# Stepwise mutation of an antibody Fv against a bacterial antitoxin

Target, the antidote component of a bacterial toxin-antitoxin system: MTDWQDRISIDPNVCHGRPCIKGTRIWVSLIVDNLAEGISEQELLAAYPQLTIEDIRAALAYAAEMTRERIIPIPAKATGA

Starting Fv: VH: EVQLVESGGGLVQPGGSLRLSCAASEFSVSSNAMSWVRQAPGKGLEWVSVIFSDGSTYYADSVKGRFTISRDNSKNTLYLQMNSLRAEDTGVYYCARRILARLDYWGQGTLVTVSS VL: DIQMTQSPSSLSASVGDRVTITCQASQDIIHKLNWYQQKPGKAPKLLIFDTNLSSTGVPSRFSASGSGTDFTFTISSLQPEDIATYYCHQGKTVRTTFGQGTRLEIK

Modelled complex:
């Protein structure tokens, strides 16, 4: 299991059950959307002080795995506490 | 402290031209997306234009072909060249920094009046 | 372009009231909805971004929620300094758009 899986949470009570960065309300899709629009990693880190570069990389890793059409094992919310 | 200061507004006749300037401090205009937003008297906000850090530009349909957004990185200044002005272009023009999907810092605005 | 429709266009409320403003997008904008406050004679100020994230220094009485096309902005207990016009703003597309604004007054 890569370190990125430990940084992603799916909790119905935090982000409506959508993948987000653990400990934040920031959706993975929000990160990927902004990178795709040309927003740099440095701009994202400045805009969201709670994020680390590892969190941004985790969002990209999650998105990449989704394109492989596989079931992604993300830890239950109890491990994200 | 981040500051954005607009200038260059004034009274102009229909068909005329103006160039608005927006001087930025405490951040680089070349490293950020920058937008112009306008507000007609007594009306709501209308997005006008954006320039992204990579230099790409986009315009509202109401100004496309008449307005040009640009920047001078050595002066840390954003510009809006407004040509073929019309009465409906009258309003306060704000420059703003775009961070992600939001406009987090705004200037005080500069008034453009297009009147015969 | 995505049209943003705010309701109501204006409202009056008493200090202490709960105030709710809604915003509807003509297309799915997922979570890319921001809220701005503009006091008379001033530039707009960002209050809430990306549906429900608060900008720095924004009082806790301001909150928002929503998804897709339907979004809500709430002031839990209206204060005199909250007199302003409020705008929703979609950031889903490069050519962003604002709602028409909601003017809030104290009774």
């Amino acid at each position: 299991m890569t370190d990125w899986q430990d940084r992603i949470s799916i909790d119905p009570n935090v982000c409506h059950g959508r993948p987000c960065i653990k400990g934040t309300r920031i959706w993975v899709s929000l990160i990927v959307d902004n990178l795709a629009e040309g927003i740099s990693e440095q701009e994202l880190l400045a805009a969201y002080p709670q994020l680390t570069i590892e969190d941004i990389r985790a969002a990209l890793a999650y998105a990449a795995e989704m394109t492989r059409e596989r079931i992604i094992p993300i830890p239950a919310k109890a491990t994200g506490a | 402290e981040v500051q954005l200061v607009e200038s260059g507004g004034g009274l102009v006749q229909p068909g005329g031209s103006l160039r608005l300037s927006c001087a930025a401090s405490e951040f680089s205009v070349s490293s950020n997306a920058m937008s112009w937003v306008r507000q007609a008297p007594g009306k709501g906000l209308e997005w006008v234009s954006v320039i992204f850090s990579d230099g790409s530009t986009y315009y509202a349909d109401s100004v496309k072909g008449r307005f040009t957004i640009s920047r001078d990185n050595s002066k840390n200044t954003l510009y809006l060249q407004m040509n073929s002005l019309r009465a409906e272009d009258t309003g306060v023009y704000y420059c703003a920094r775009r961070i992600l999907a939001r406009l987090d810092y705004w200037g005080q605005g500069t008034l453009v009046t297009v009147s015969s | 372009d995505i049209q943003m429709t705010q309701s109501p266009s204006s409202l009056s409320a008493s200090v202490g009231d709960r105030v709710t403003i809604t915003c509807q997008a003509s297309q799915d904008i997922i979570h890319k909805l921001n809220w701005y406050q503009q006091k008379p004679g001033k530039a707009p100020k960002l209050l809430i971004f990306d549906t429900n994230l608060s900008s720095t220094g924004v009082p806790s009485r301001f909150s928002a929620s929503g998804s897709g096309t339907d979004f809500t902005f709430t002031i839990s207990s209206l204060q005199p300094e909250d007199i302003a016009t409020y705008y929703c703003h979609q950031g889903k597309t490069v050519r962003t758009t604002f709602g028409q604004g909601t003017r809030l007054e104290i009774k």

The target site examined here comprised V14, L30, D33, N34, E37, E43, L44 and A47 in helices, and R25, I26, W27, I39 and Y48 in loops. Antibody residues are labeled heavy or light and numbered sequentially along each chain.

All structures and binding effects were computed, and none was tested experimentally. Each step mutated the incumbent, the best design up to that point. The first incumbent was the starting Fv, which could not be placed reliably on the target.

## Step 1: heavy S53→T / light D50→W

Heavy S53→T / light D50→W was a predicted loss for binding. The mutations added a methyl group in CDR-H2 and replaced an acid with a large aromatic ring in CDR-L2. Neither design had a dependable binding mode, so contacts could not explain the difference.

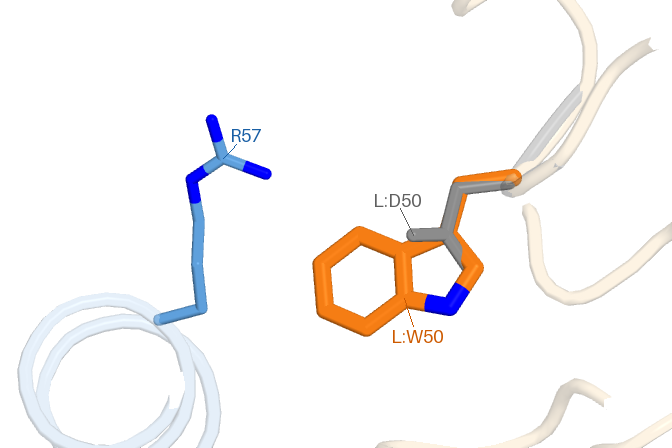
Light D50→W near target R57, with the old binder laid onto the new pose (old side chain gray, new one orange, target residues blue). These views use one predicted model apiece and draw its polar contacts as dashes; the description keeps to bonds found in a majority of the models.

## Step 2: heavy N32→H / light H31→M

Modeling suggested that heavy N32→H / light H31→M loosened binding relative to the incumbent. CDR-H1 gained an imidazole, while CDR-L1 exchanged one for a flexible, nonpolar chain. The placement of the Fv stayed uncertain, leaving no structural explanation.

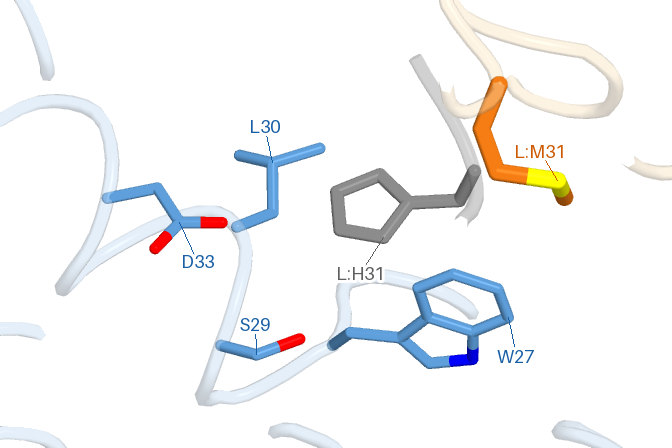
Light H31→M with target W27, S29, L30 and D33.

## Step 3: heavy R102→W / light D50→Y

The heavy R102→W / light D50→Y variant lost predicted affinity. Aromatic rings replaced charged side chains in CDR-H3 and CDR-L2, but the added surface yielded no trustworthy complex to interpret. The starting Fv remained the incumbent.

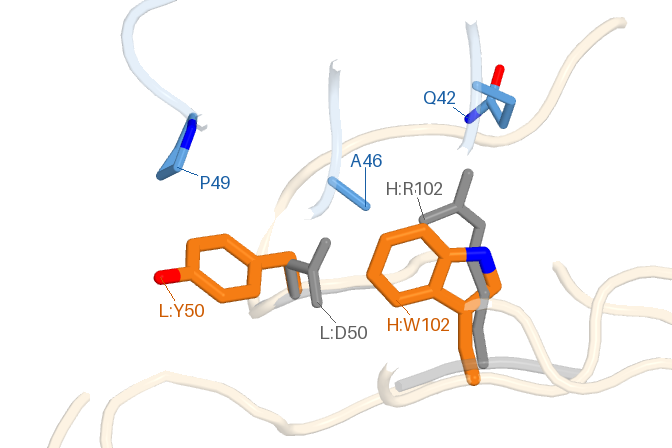
Heavy R102→W / light D50→Y near target Q42, A46 and P49, with the old binder laid onto the new pose.

## Step 4: heavy I99→L

Heavy I99→L was a large predicted gain for binding and became the incumbent. The Fv now adopted a well-defined pose, with heavy L99 in CDR-H3 resting against target A47.

Leucine and isoleucine have the same composition, but leucine branches one carbon farther from the backbone. That shape may have let the loop settle against the small alanine, although this contact alone did not obviously account for so large an effect.

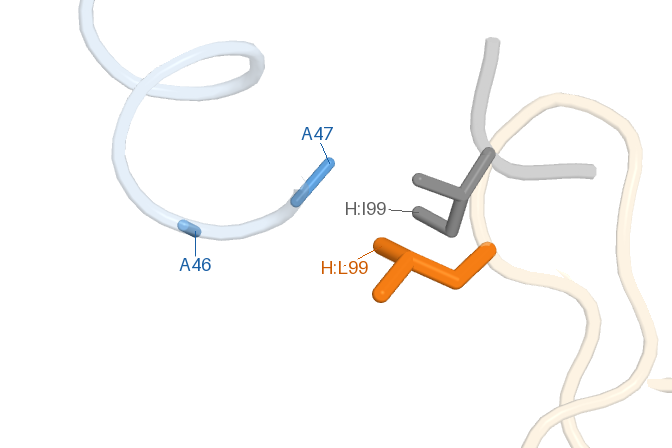
Heavy I99→L with target A46 and A47.

## Step 5: heavy L100→F / heavy R102→M

The models indicated that heavy L100→F / heavy R102→M greatly weakened binding. In the incumbent's CDR-H3, heavy L100 lay against target I39, A47 and Y48, and heavy R102 both touched target A47 and hydrogen-bonded to its backbone.

The variant could no longer be positioned with confidence. Phenylalanine may have been too bulky for the patch, and methionine lacks arginine's hydrogen-bond donors, but the two effects were not separated.

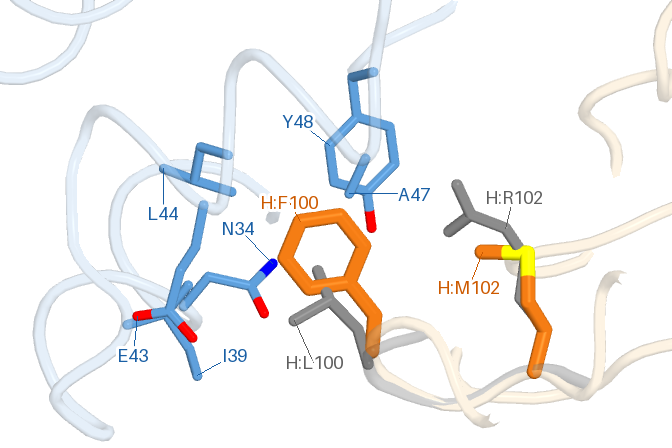
Heavy L100→F / heavy R102→M laid onto the earlier pose, with target N34, I39, E43, L44, A47 and Y48.

## Step 6: light I30→R / light N52→H

The light I30→R / light N52→H variant gained predicted affinity and was carried forward. In CDR-L1, light I30 had only grazed target D33, whereas arginine formed salt bridges with target D33 and E37, matching a positive charge to an acidic helix face.

In CDR-L2, light N52 had offered only a hydrogen bond from its backbone to target R25. Histidine kept it, added hydrogen bonds to that residue's backbone and side chain, and lay against target R25 and W27. Either mutation, or both, could have produced the gain.

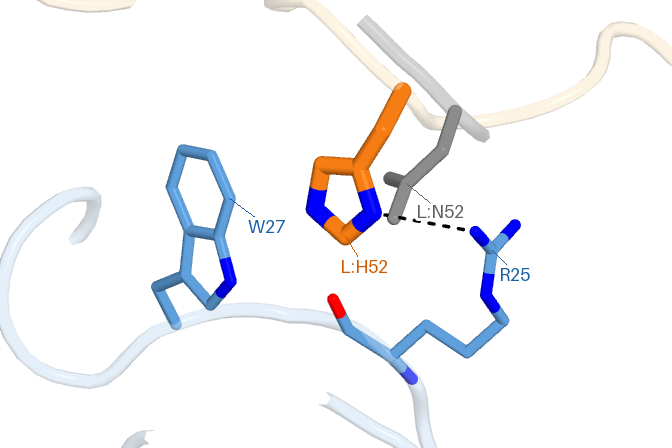
Light N52→H with target R25 and W27.

## Step 7: light T51→A / light H52→G

Light T51→A / light H52→G was a large predicted loss for binding. Light T51 had leaned on target W27, and light H52 had engaged target R25 and W27; neither shortened residue kept a stable contact.

Other contacts also disappeared: light R30 with target D33, light H31 with target W27, and the packing of light D50 against target Y48. This suggested that the two CDR-L2 side chains helped seat the wider light-chain surface.

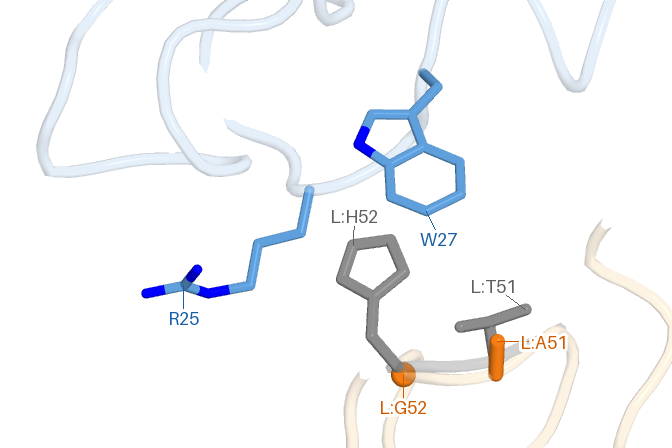
Light T51→A / light H52→G with target R25 and W27.

## Step 8: light H52→I

The modeled complex suggested that light H52→I left binding essentially unchanged, and the incumbent was retained. Isoleucine preserved the backbone hydrogen bond to target R25 and the packing against target R25 and W27, but lost histidine's additional hydrogen bonds. Those bonds therefore appeared replaceable by a well-fitting nonpolar side chain.

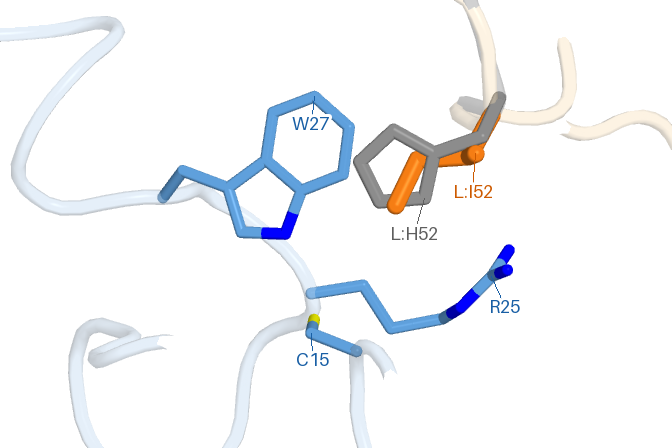
Light H52→I with target C15, R25 and W27.

## Step 9: light H52→T

The light H52→T variant showed a drop in predicted affinity. Threonine merely brushed target R25 and W27, and even the backbone hydrogen bond was gone. Since threonine is β-branched like isoleucine but smaller and more polar, the position probably needed more nonpolar surface than it could supply.

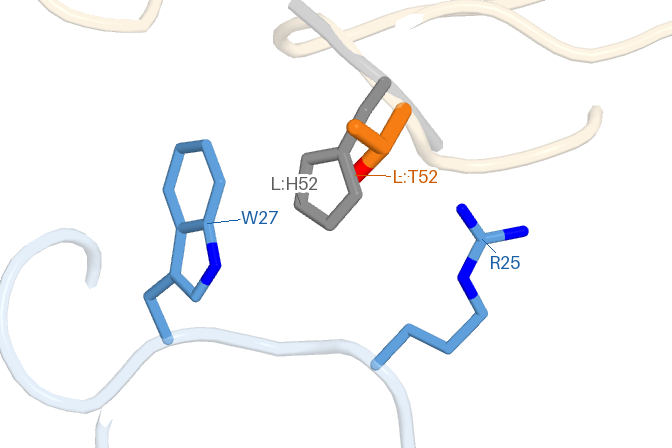
Light H52→T with target R25 and W27.

## Step 10: light H31→N / light F49→K

Light H31→N / light F49→K was predicted to be a major loss for binding. Light H31 had covered target W27 and L30, while light F49, a framework residue bordering CDR-L2, had met target Y48. With both rings removed, the pose became unreliable. A small amide and a charged amine were plausibly poor partners for these largely hydrophobic residues, though their separate costs were unknown.

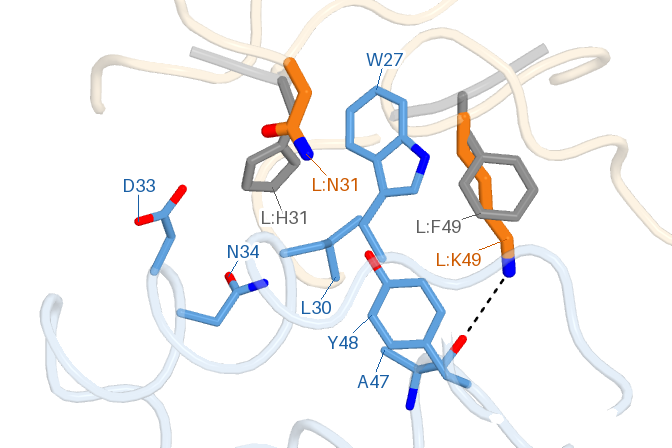
Light H31→N / light F49→K with target W27, L30, D33, N34, A47 and Y48.

## Step 11: light F49→V

According to the model, light F49→V sharply loosened binding compared with the incumbent. Valine made no lasting target contact where phenylalanine had reached target Y48. Heavy R102 gained packing and a hydrogen bond with that tyrosine, but this did not compensate. Hydrophobicity alone thus seemed insufficient at light 49, where the ring's reach probably mattered.

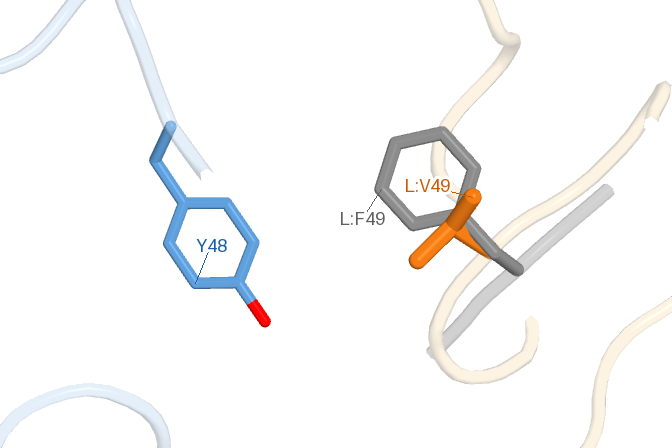
Light F49→V with target Y48.

## Step 12: heavy L100→H / light R30→P

The heavy L100→H / light R30→P variant lost much predicted affinity. Heavy H100 preserved leucine's contacts with target I39, A47 and Y48 and added hydrogen bonds to target N34 and E43. Light P30, however, had no persistent contact in place of the salt bridges to target D33 and E37, and light H31 lost its contact with target W27.

Proline may have distorted CDR-L1 as well as removing its arginine. A cost for burying the polar histidine could not be excluded.

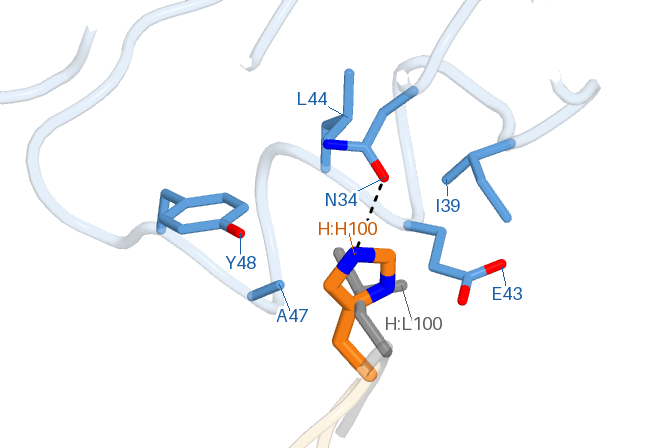
Heavy L100→H with target N34, I39, E43, L44, A47 and Y48.

## Step 13: light R30→W / light K32→T

Light R30→W / light K32→T was computed to be a loss for binding. Tryptophan lay against target D33 and E37 but could not reproduce arginine's salt bridges. Threonine gave up the salt bridge from light K32 to target E37 and found no steady replacement. Together, the mutations suggested that this acidic surface preferred positive charge to neutral bulk.

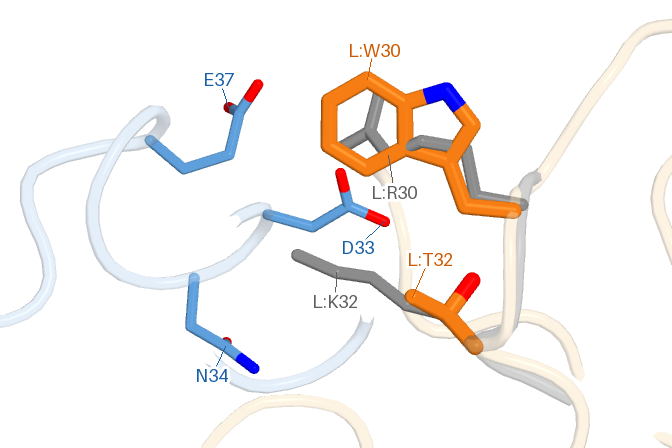
Light R30→W / light K32→T with target D33, N34 and E37.

## Step 14: light H52→W

The modeled complex pointed to weaker binding for light H52→W. Tryptophan lost histidine's additional hydrogen bonds while keeping the backbone bond to target R25 and the packing against target R25 and W27. Isoleucine had done the same at no predicted cost, so the contacts did not explain the result. The indole may simply have been too large to fit comfortably.

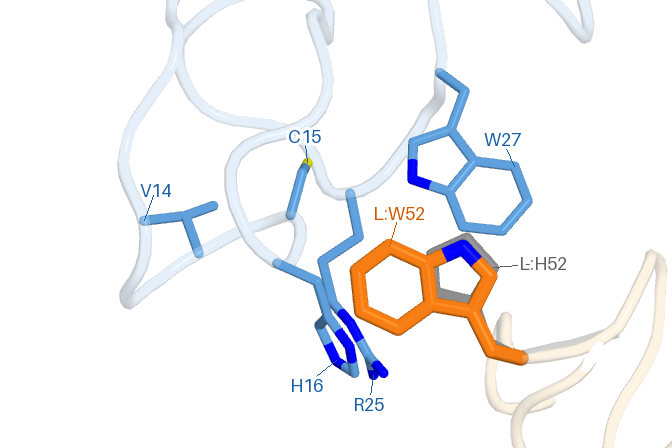
Light H52→W with target V14, C15, H16, R25 and W27.

## Step 15: heavy L100→A / light D50→N

Predicted affinity fell steeply for the heavy L100→A / light D50→N variant, whose binding mode was unresolved. Alanine removed most of the side chain that had covered target I39, A47 and Y48. Light D50 had sat against target L30 and Y48 and hydrogen-bonded to the tyrosine; asparagine is similar in size but uncharged and a weaker acceptor. Either change could have been responsible.

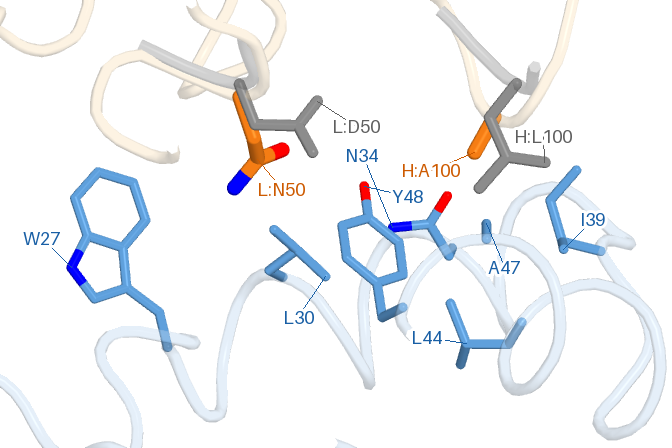
Heavy L100→A / light D50→N with target W27, L30, N34, I39, L44, A47 and Y48.

## Step 16: heavy L99→P / light D50→P

Heavy L99→P / light D50→P was a severe predicted loss for binding, and no credible pose remained. The mutations replaced the leucine touching target A47 and the aspartate engaging target L30 and Y48. Proline also restricts the backbone and lacks an amide hydrogen, so either loop may have been reshaped.

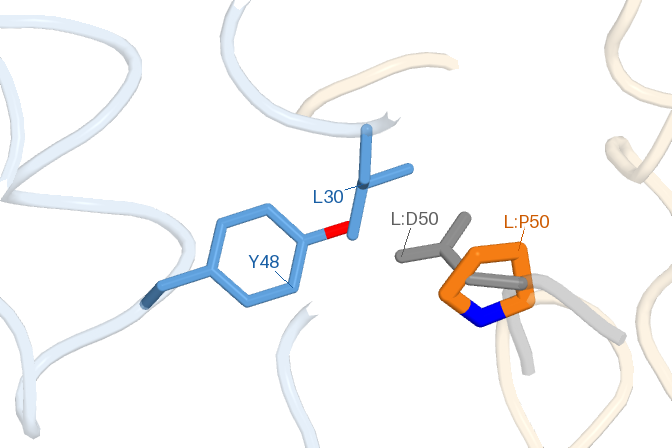
Light D50→P with target L30 and Y48.

## Step 17: heavy L100→I / light T51→I

The modeled complex suggested that heavy L100→I / light T51→I tightened binding, and this variant became the incumbent. Heavy I100 stayed against target I39 and A47 but no longer contacted target Y48. Light I51 met target W27, as threonine had.

Replacing threonine's hydroxyl with an ethyl group may have improved the match to the indole. However, neither position gained a new partner, and neither mutation was tested alone, so the source of the gain remained uncertain.

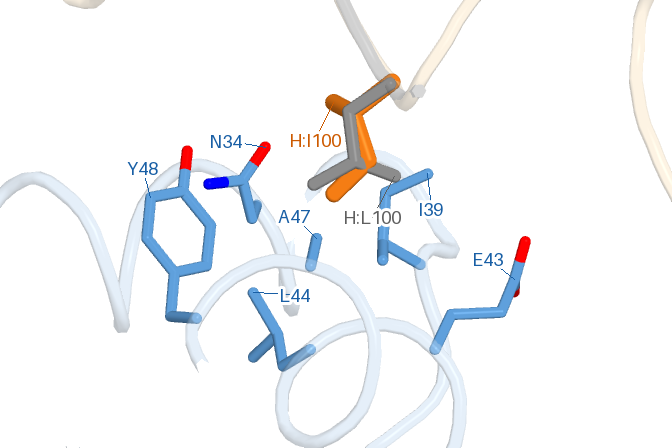
Heavy L100→I with target N34, I39, E43, L44, A47 and Y48.

## Final design

The best design overall came from step 17: VH: EVQLVESGGGLVQPGGSLRLSCAASEFSVSSNAMSWVRQAPGKGLEWVSVIFSDGSTYYADSVKGRFTISRDNSKNTLYLQMNSLRAEDTGVYYCARRLIARLDYWGQGTLVTVSS VL: DIQMTQSPSSLSASVGDRVTITCQASQDIRHKLNWYQQKPGKAPKLLIFDIHLSSTGVPSRFSASGSGTDFTFTISSLQPEDIATYYCHQGKTVRTTFGQGTRLEIK

It carried heavy I99→L / heavy L100→I / light I30→R / light T51→I / light N52→H. Its interface was modeled with confidence, and its predicted binding was far stronger than that of the starting Fv.

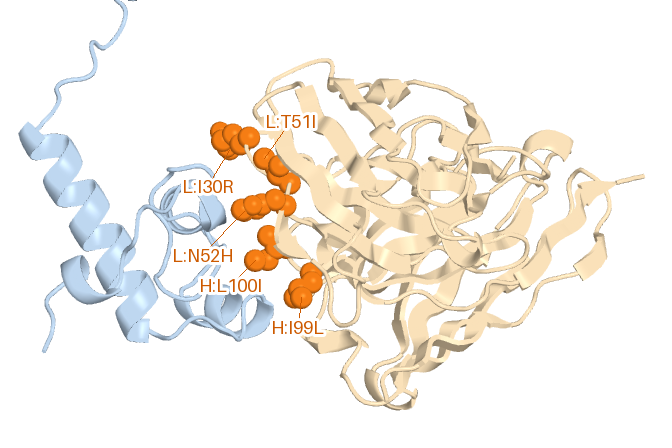
The whole final complex, with the target pale blue, the binder pale orange and the side chains that differ from the start as orange spheres.

## What the predictions favored against this target

At target I39 and A47, the predictions favored medium-sized aliphatic side chains in CDR-H3: leucine at heavy 99 and isoleucine or leucine at heavy 100. Heavy R102 added a hydrogen bond to the backbone of target A47.

Around target L30 and Y48, they favored an aromatic ring at light 49, a hydrogen-bonding aspartate at light 50 and histidine at light 31. Light L53 also contacted target R25, I26 and Y48, but was never varied. At target R25 and W27, the preferred arrangement was isoleucine at light 51 beside a medium-sized residue at light 52, where histidine and isoleucine were comparable.

Positive charge in CDR-L1 appeared to suit target D33 and E37. In the final complex, light K32 formed a salt bridge with target E37 and a hydrogen bond with target N34. The earlier salt bridges of light R30 were not evident there, making its role less certain.

Single mutations argued against valine at light 49 and against threonine or tryptophan at light 52. Evidence from paired mutations, which was less direct, disfavored proline in the contacting loops, truncation of light 51 and 52, alanine or rings at heavy 100, and removal of the charges at light 30, 32 and 50 or heavy 102.